The target is a DUF493 domain-containing protein from Flavobacteriales, with the sequence: MLTFLKIYMDMIYICTKVMSLMNSKENPKKFYERFRGQLQTSQEWPGLYMFKFIVKSKSDQVEKLKKLFDKSQKEVSLVNSSKNTFQSLTIKIQMASPDEVIDIYKKVAKIHDVIIL

The starting binder is a nanobody of 121 residues: QVQLVESGGGVVQPGRSLRLSCAASGFTSSFRAMGWYRQAPGKQRELVARIFIRQGLTNYADSVKGRFTISRDNSKNTMYLQMNSLKPEDTAVYYCAAFAGLGEWDLVWYWGQGTQVTVSS

Predicted complex (target, then binder):
């Protein structure tokens, strides 16, 4: 149902706007450390975390991404975009800490043609 | 609706600096990532630098690491690329880009018109 996606996107919009108002001159290290704090307060740790990545359709990036999460207790889903030009890869996995999540994001950020949501 | 307008390009000598600006207008709250790409004559467009909006992570092409810095001024809806120690190999048209979407169904890239950077003696 589109209602849940709209609520999720509205929440992202509000969070992005609030963060912009709080720090109008971006320092990447300060913004990154704020994200770490947001992770710490967003849920219990250890806990189940959901990663979402966007890749081009028919790319080999999906298999590269899956290998970063080589644990038997992960849930993986792959959904095509409405125009079939992109694929959304969702990985739900138990994470020990915000630092472990951030380490995954740092690795993914280096992968060509992958967008982190 | 969404427009990206680059500025700050020009002709400079090797070793000098330029600062590119990308002014964004329209509905920018759906942006998930922003970045700079470049295309030299006869070559494919390549990523120079990008930032993931929610995570605050930045990524640079190996050829520009340590020389280029991407930044944003959210109060002005403007992204910057500070380009130091410019080399002739940096000569290209530089494009501002944003990846946007309200969900997995409306994913789209927006592109600026490009600004020329020429590094020559």

Both chains are numbered sequentially, without an antibody scheme. The site centres on the target's hydrophobic C-terminal tail, Val114 to Leu117. The binder's CDR2 lies against this tail and the helical residues Phe35, Tyr105 and Ala109, while CDR3 covers the target's strand residues Ile54 and Phe86 and the loop around Ser82. All structures and binding effects described here are computed, not measured. Each round mutates the baseline, the best binder so far.

The first round makes G101K in CDR3, where the glycine has no steady target contact. Predicted binding stays about level, and the baseline is kept. The pose shifts, but the lysine also finds no lasting partner, which may explain its neutrality.

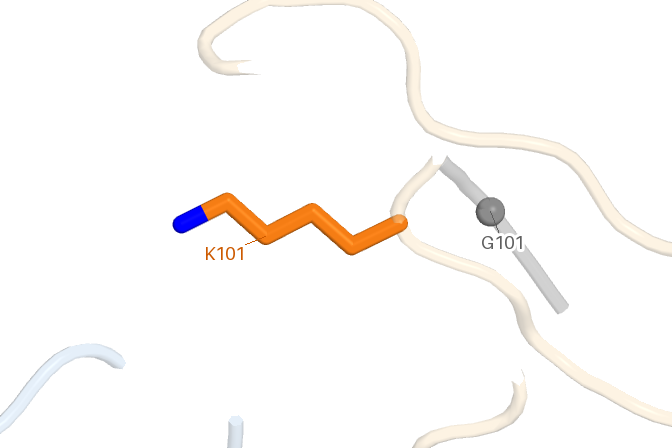
G101K, with the old residue in gray and the new in orange; target residues, blue in other close-ups, are too distant to be drawn. The close-ups each come from a single predicted structure, whose polar contacts are dashed; some don't hold up in repeat predictions, and the text doesn't count them.

Next, I53V and G56W are examined in CDR2, where both original residues graze target Phe31. Modelled binding is essentially unaffected, and neither is retained. In a shifted pose, Val53 loses its contact and Trp56 rests against Phe31, so an added aromatic contact need not bring a net gain.

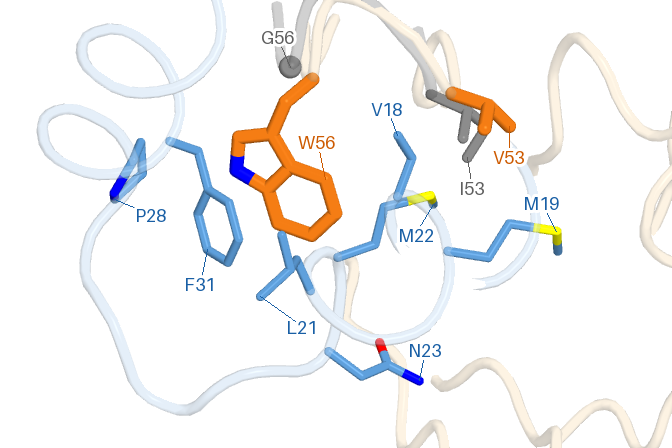
G56W and I53V, with target residues including Met19, Pro28 and Phe31.

The third round pairs L107Y with V108E in CDR3. Leu107 lies on target Ile54 and Phe86, while Val108 has no regular partner. The pair is predicted to be beneficial for binding and enters the baseline. Tyr107 meets target Ile54 and Leu117, and Glu108 forms a salt bridge with target Lys83. Both the broader ring and the charge pairing could help, but their contributions are not separated.

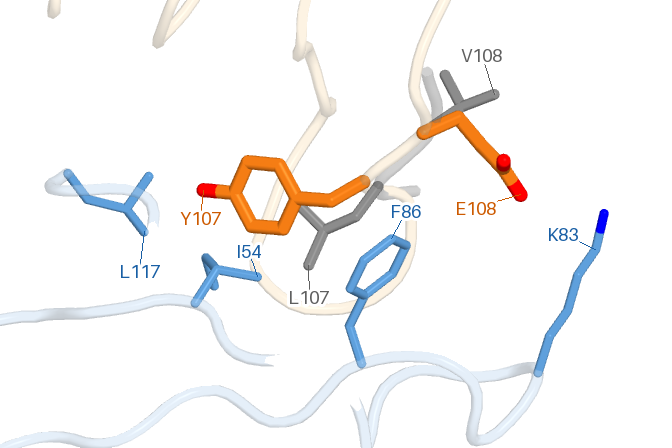
L107Y and V108E beside target Ile54, Lys83, Phe86 and Leu117.

R54L replaces a CDR2 arginine that leans on target Phe35 and hydrogen-bonds to Tyr105 and the Leu117 backbone. According to the structural model, it greatly decreases binding, and the arginine stays. Leu54 contacts target Lys17 and Leu21 instead, which apparently cannot compensate for the lost polar bonds.

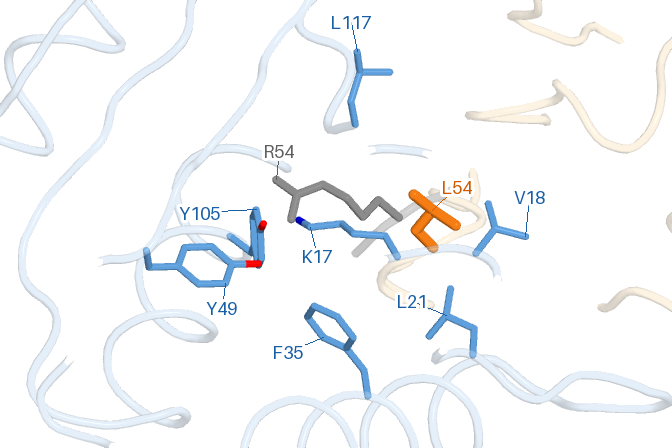
R54L among target Lys17, Leu21, Phe35, Tyr105 and Leu117.

R50M alters another CDR2 arginine, which hydrogen-bonds to the backbone of target Ala109. Predicted binding goes down sharply, and the mutation is dropped. No reliable pose emerges, although methionine's inability to donate a side-chain hydrogen bond is a plausible cause.

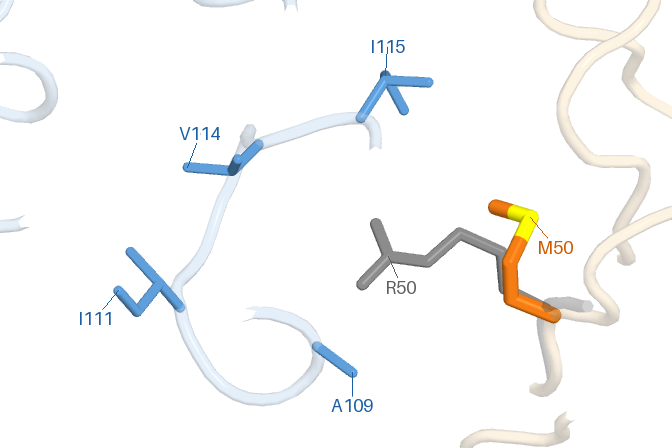
R50M laid onto the earlier pose, near target Ala109, Ile111 and Val114.

Here R54L is examined together with E104Y. Binder Arg54 engages target Phe35, Tyr105 and Leu117, and Glu104 in CDR3 forms a salt bridge with target Lys52. Computed binding is greatly diminished, leaving the baseline unchanged. The variant cannot be placed with confidence, and since R54L is already costly alone, the effect of E104Y remains unclear.

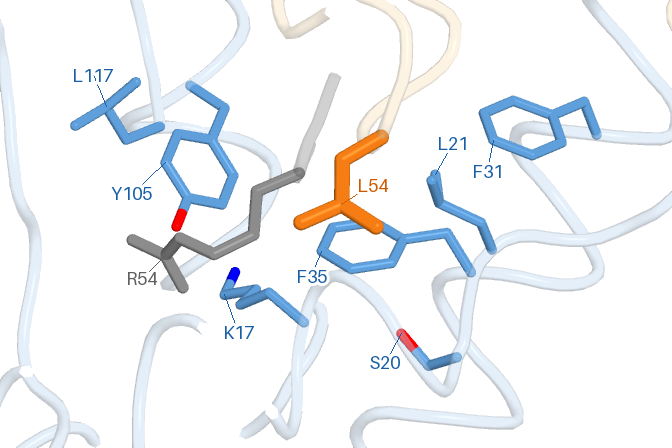
R54L in the double mutant, with target Lys17, Phe35, Tyr105 and Leu117.

F52L removes a CDR2 ring that sits against target Ala109, Ile115 and Ile116. Applied to this binder, it is predicted to be highly detrimental and is set aside. The pose is uncertain, but leucine may be too small to cover this hydrophobic patch.

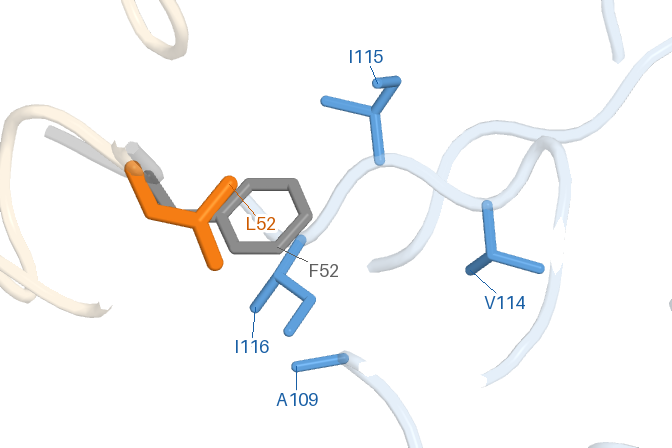
F52L superimposed on the earlier pose, with target Ala109, Ile115 and Ile116.

F52M offers the same three target residues a flexible side chain in place of the ring. In the model, this strongly decreases binding, so Phe52 remains. Met52 reaches target Ile115 and Ile116 but misses Ala109, and binder Leu57 loses target Lys106. Hydrophobicity alone seems insufficient here.

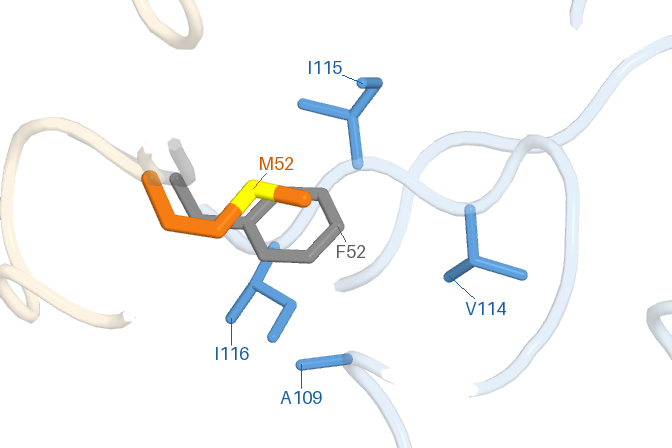
F52M against target Ala109, Val114, Ile115 and Ile116.

The ninth round combines A33D with F52Y. Ala33 in CDR1 touches target Ile115, part of the patch covered by binder Phe52. Predicted binding falls steeply, and both are discarded. Asp33 still touches Ile115, while Tyr52 keeps target Ala109 and Ile116, loses Ile115 and hydrogen-bonds to the Val114 backbone. Binder Arg50 also trades its bond to Ala109 for one to Val114. Either a charge beside a hydrophobic residue or the added hydroxyl could be responsible.

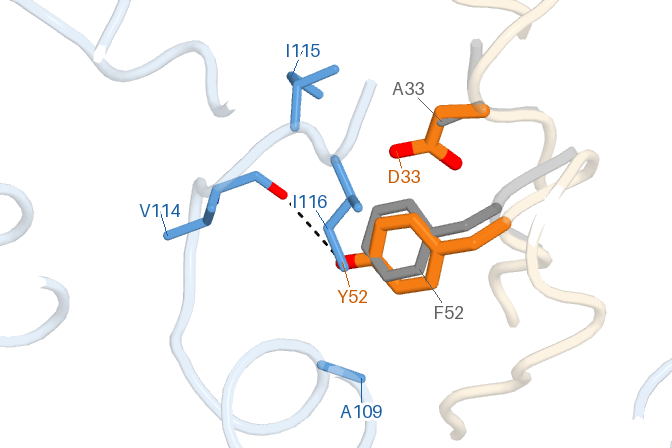
F52Y and A33D with target Ala109, Val114, Ile115 and Ile116.

W105H is examined next, at a CDR3 position that hydrogen-bonds to target Ser82 through its backbone. Modelled binding is enhanced, and the mutation is carried forward. His105 preserves the backbone pairing and contacts target Val79 and Ser81, while binder Tyr107 gains target Phe86. The smaller ring may fit this edge better, despite losses elsewhere that include the salt bridge from binder Glu104 to target Lys52.

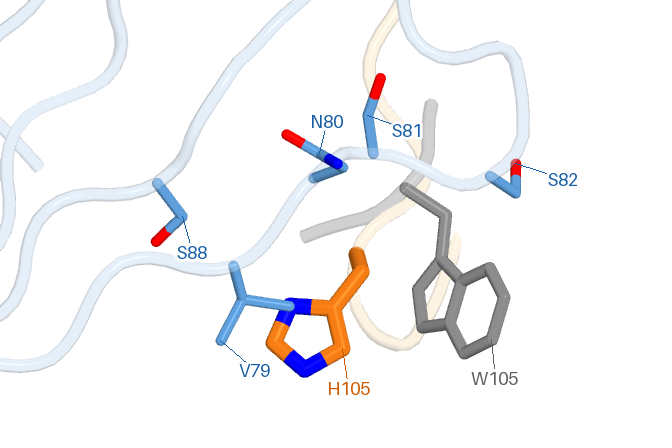
W105H alongside target Val79, Ser81 and Ser82.

R54H returns to the arginine bonded to target Tyr105 and the Leu117 backbone. It is predicted to be severely detrimental to binding and is not kept. His54 engages target Tyr13 and Lys17 instead. Like leucine, it probably lacks the reach to reproduce arginine's bonds.

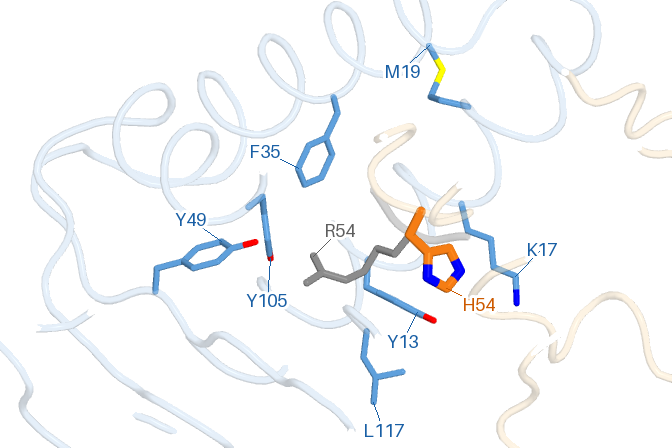
R54H with target Tyr13, Lys17, Tyr105 and Leu117.

Q55N shortens a CDR2 glutamine that nestles among target Phe35, Tyr105 and Ile116 and hydrogen-bonds to the Leu117 backbone. According to the model, binding decreases greatly, and the baseline stands. Asn55 only brushes this pocket, and binder Arg50 and Arg54 also lose hydrogen bonds. Removing one methylene thus appears to loosen the surrounding network.

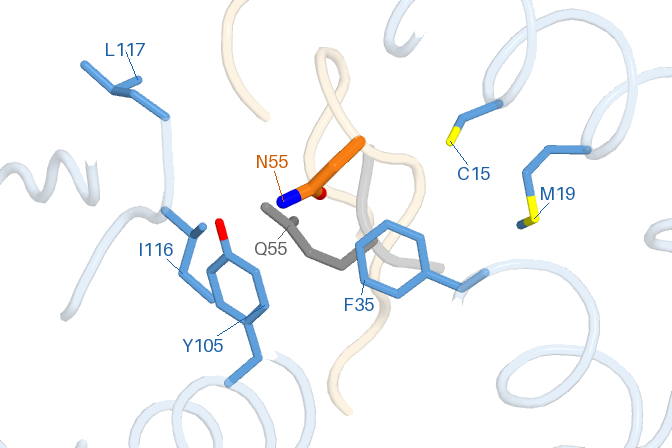
Q55N near target Phe35, Tyr105, Ile116 and Leu117.

R50V and G56D are then made together. Arg50 bonds to the backbone of target Ala109 and Ile111, and Gly56 skims target Phe31. Predicted binding goes down, and neither is adopted. The binder takes a different pose, with Val50 on target Ile14 and Asp56 hydrogen-bonded to target Arg34 and Gln38. Loss of the arginine anchor may drive this move, though the aspartate could contribute.

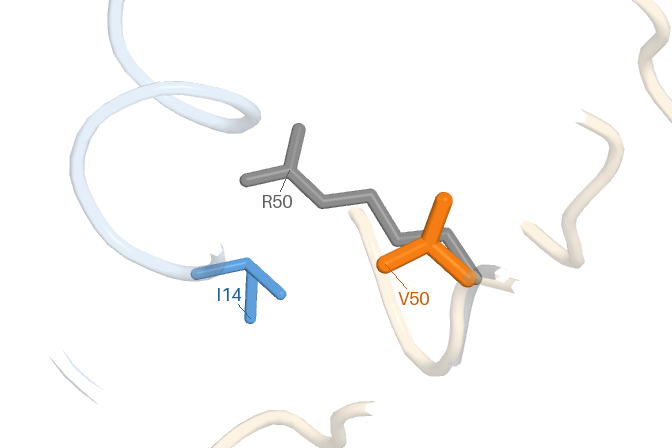
R50V near target Ile14, with the old binder laid onto the new pose.

Here R32A and D106N are examined. Arg32 in CDR1 rests on target Leu117, and Asp106 in CDR3 lightly touches target Ser82. Computed binding is enhanced, and both join the baseline. Ala32 only grazes the target's tail and Asn106 remains marginal at Ser82, while binder Arg54 and Leu57 gain contact with target Phe35 and Ala109, respectively. Less bulk may let CDR2 settle, but the contacts do not establish which mutation helps.

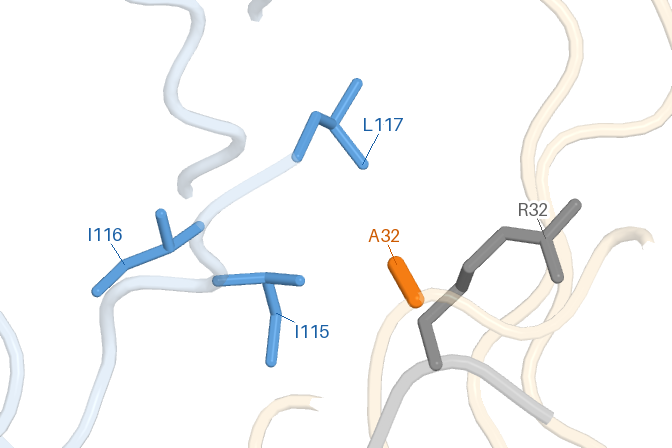
R32A beside target Ile115, Ile116 and Leu117.

F52V substitutes a small, branched residue for the ring spanning target Ala109, Ile115 and Ile116. Applied to this baseline, it is predicted to be very damaging and is dropped. No dependable pose results; valine presumably leaves much of the patch uncovered.

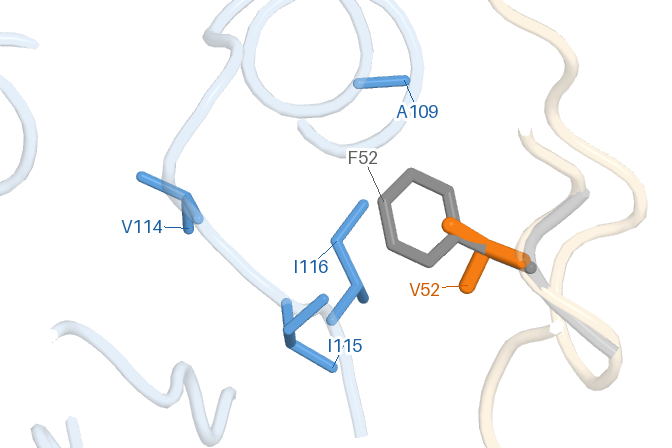
F52V laid onto the earlier pose, with target Ala109, Ile115 and Ile116.

F52I changes the same ring alongside N59S, which replaces a CDR2 asparagine bonded to the backbone of target Ala109. The model indicates a large decrease in binding, so the baseline holds. The new contacts are uncertain. Losing Phe52 would probably suffice, given the other substitutions there, so N59S cannot be judged separately.

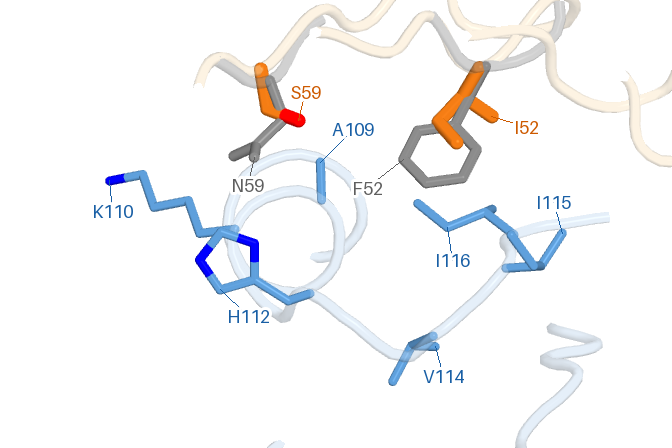
F52I and N59S overlaid on the earlier pose, near target Ala109, Lys110, Ile115 and Ile116.

R50W is paired with I53V, changing the arginine bonded to the backbone of target Ala109 and Ile111 and the isoleucine that grazes target Phe31. Predicted binding drops sharply, and neither is kept. No trustworthy pose is obtained. The tryptophan is the likelier cause, since I53V was tolerated in an earlier pair and every variant lacking Arg50 fares worse.

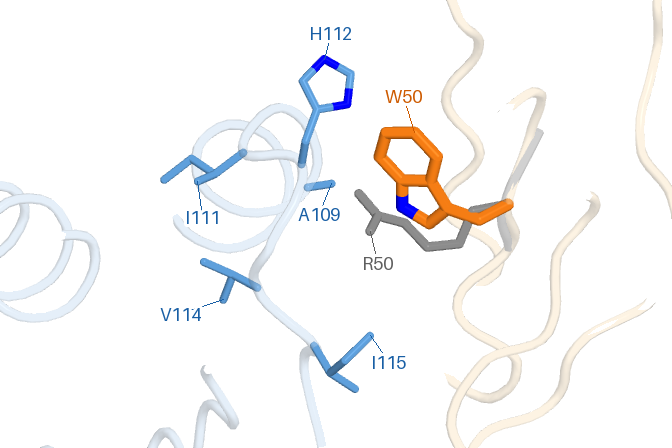
R50W laid onto the earlier pose, with target Ala109, Ile111 and Val114.

The best design carries R32A, W105H, D106N, L107Y and V108E. It ranks far above the start in predicted binding, with a confidently modelled interface, and its sequence is: QVQLVESGGGVVQPGRSLRLSCAASGFTSSFAAMGWYRQAPGKQRELVARIFIRQGLTNYADSVKGRFTISRDNSKNTMYLQMNSLKPEDTAVYYCAAFAGLGEHNYEWYWGQGTQVTVSS

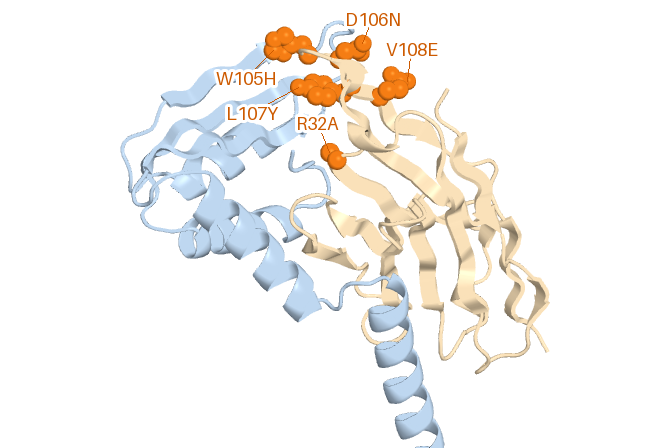
The final complex, with the target in pale blue, the binder in pale orange and the mutated side chains as orange spheres.

Against this target, the predictions favor a CDR2 closely matched to the C-terminal tail and adjacent helices. Binder Phe52 supplies a plain aromatic ring for target Ala109, Ile115 and Ile116. Around it, binder Arg50, Arg54 and Gln55 provide long hydrogen-bond donors that reach the target's backbone. In CDR3, they favor histidine at 105 beside target Val79 and Ser82, and the combination of tyrosine at 107 over the hydrophobic strand surface with glutamate at 108 opposite target Lys83. Binder Ala32 and Asn106 are likewise supported only as a pair, while Leu57, Phe99 and Trp109 add hydrophobic contacts whose importance is untested. The changes to avoid are aliphatic replacements at 52, shorter or nonpolar side chains at 50, 54 and 55, and aspartate at 33 combined with tyrosine at 52.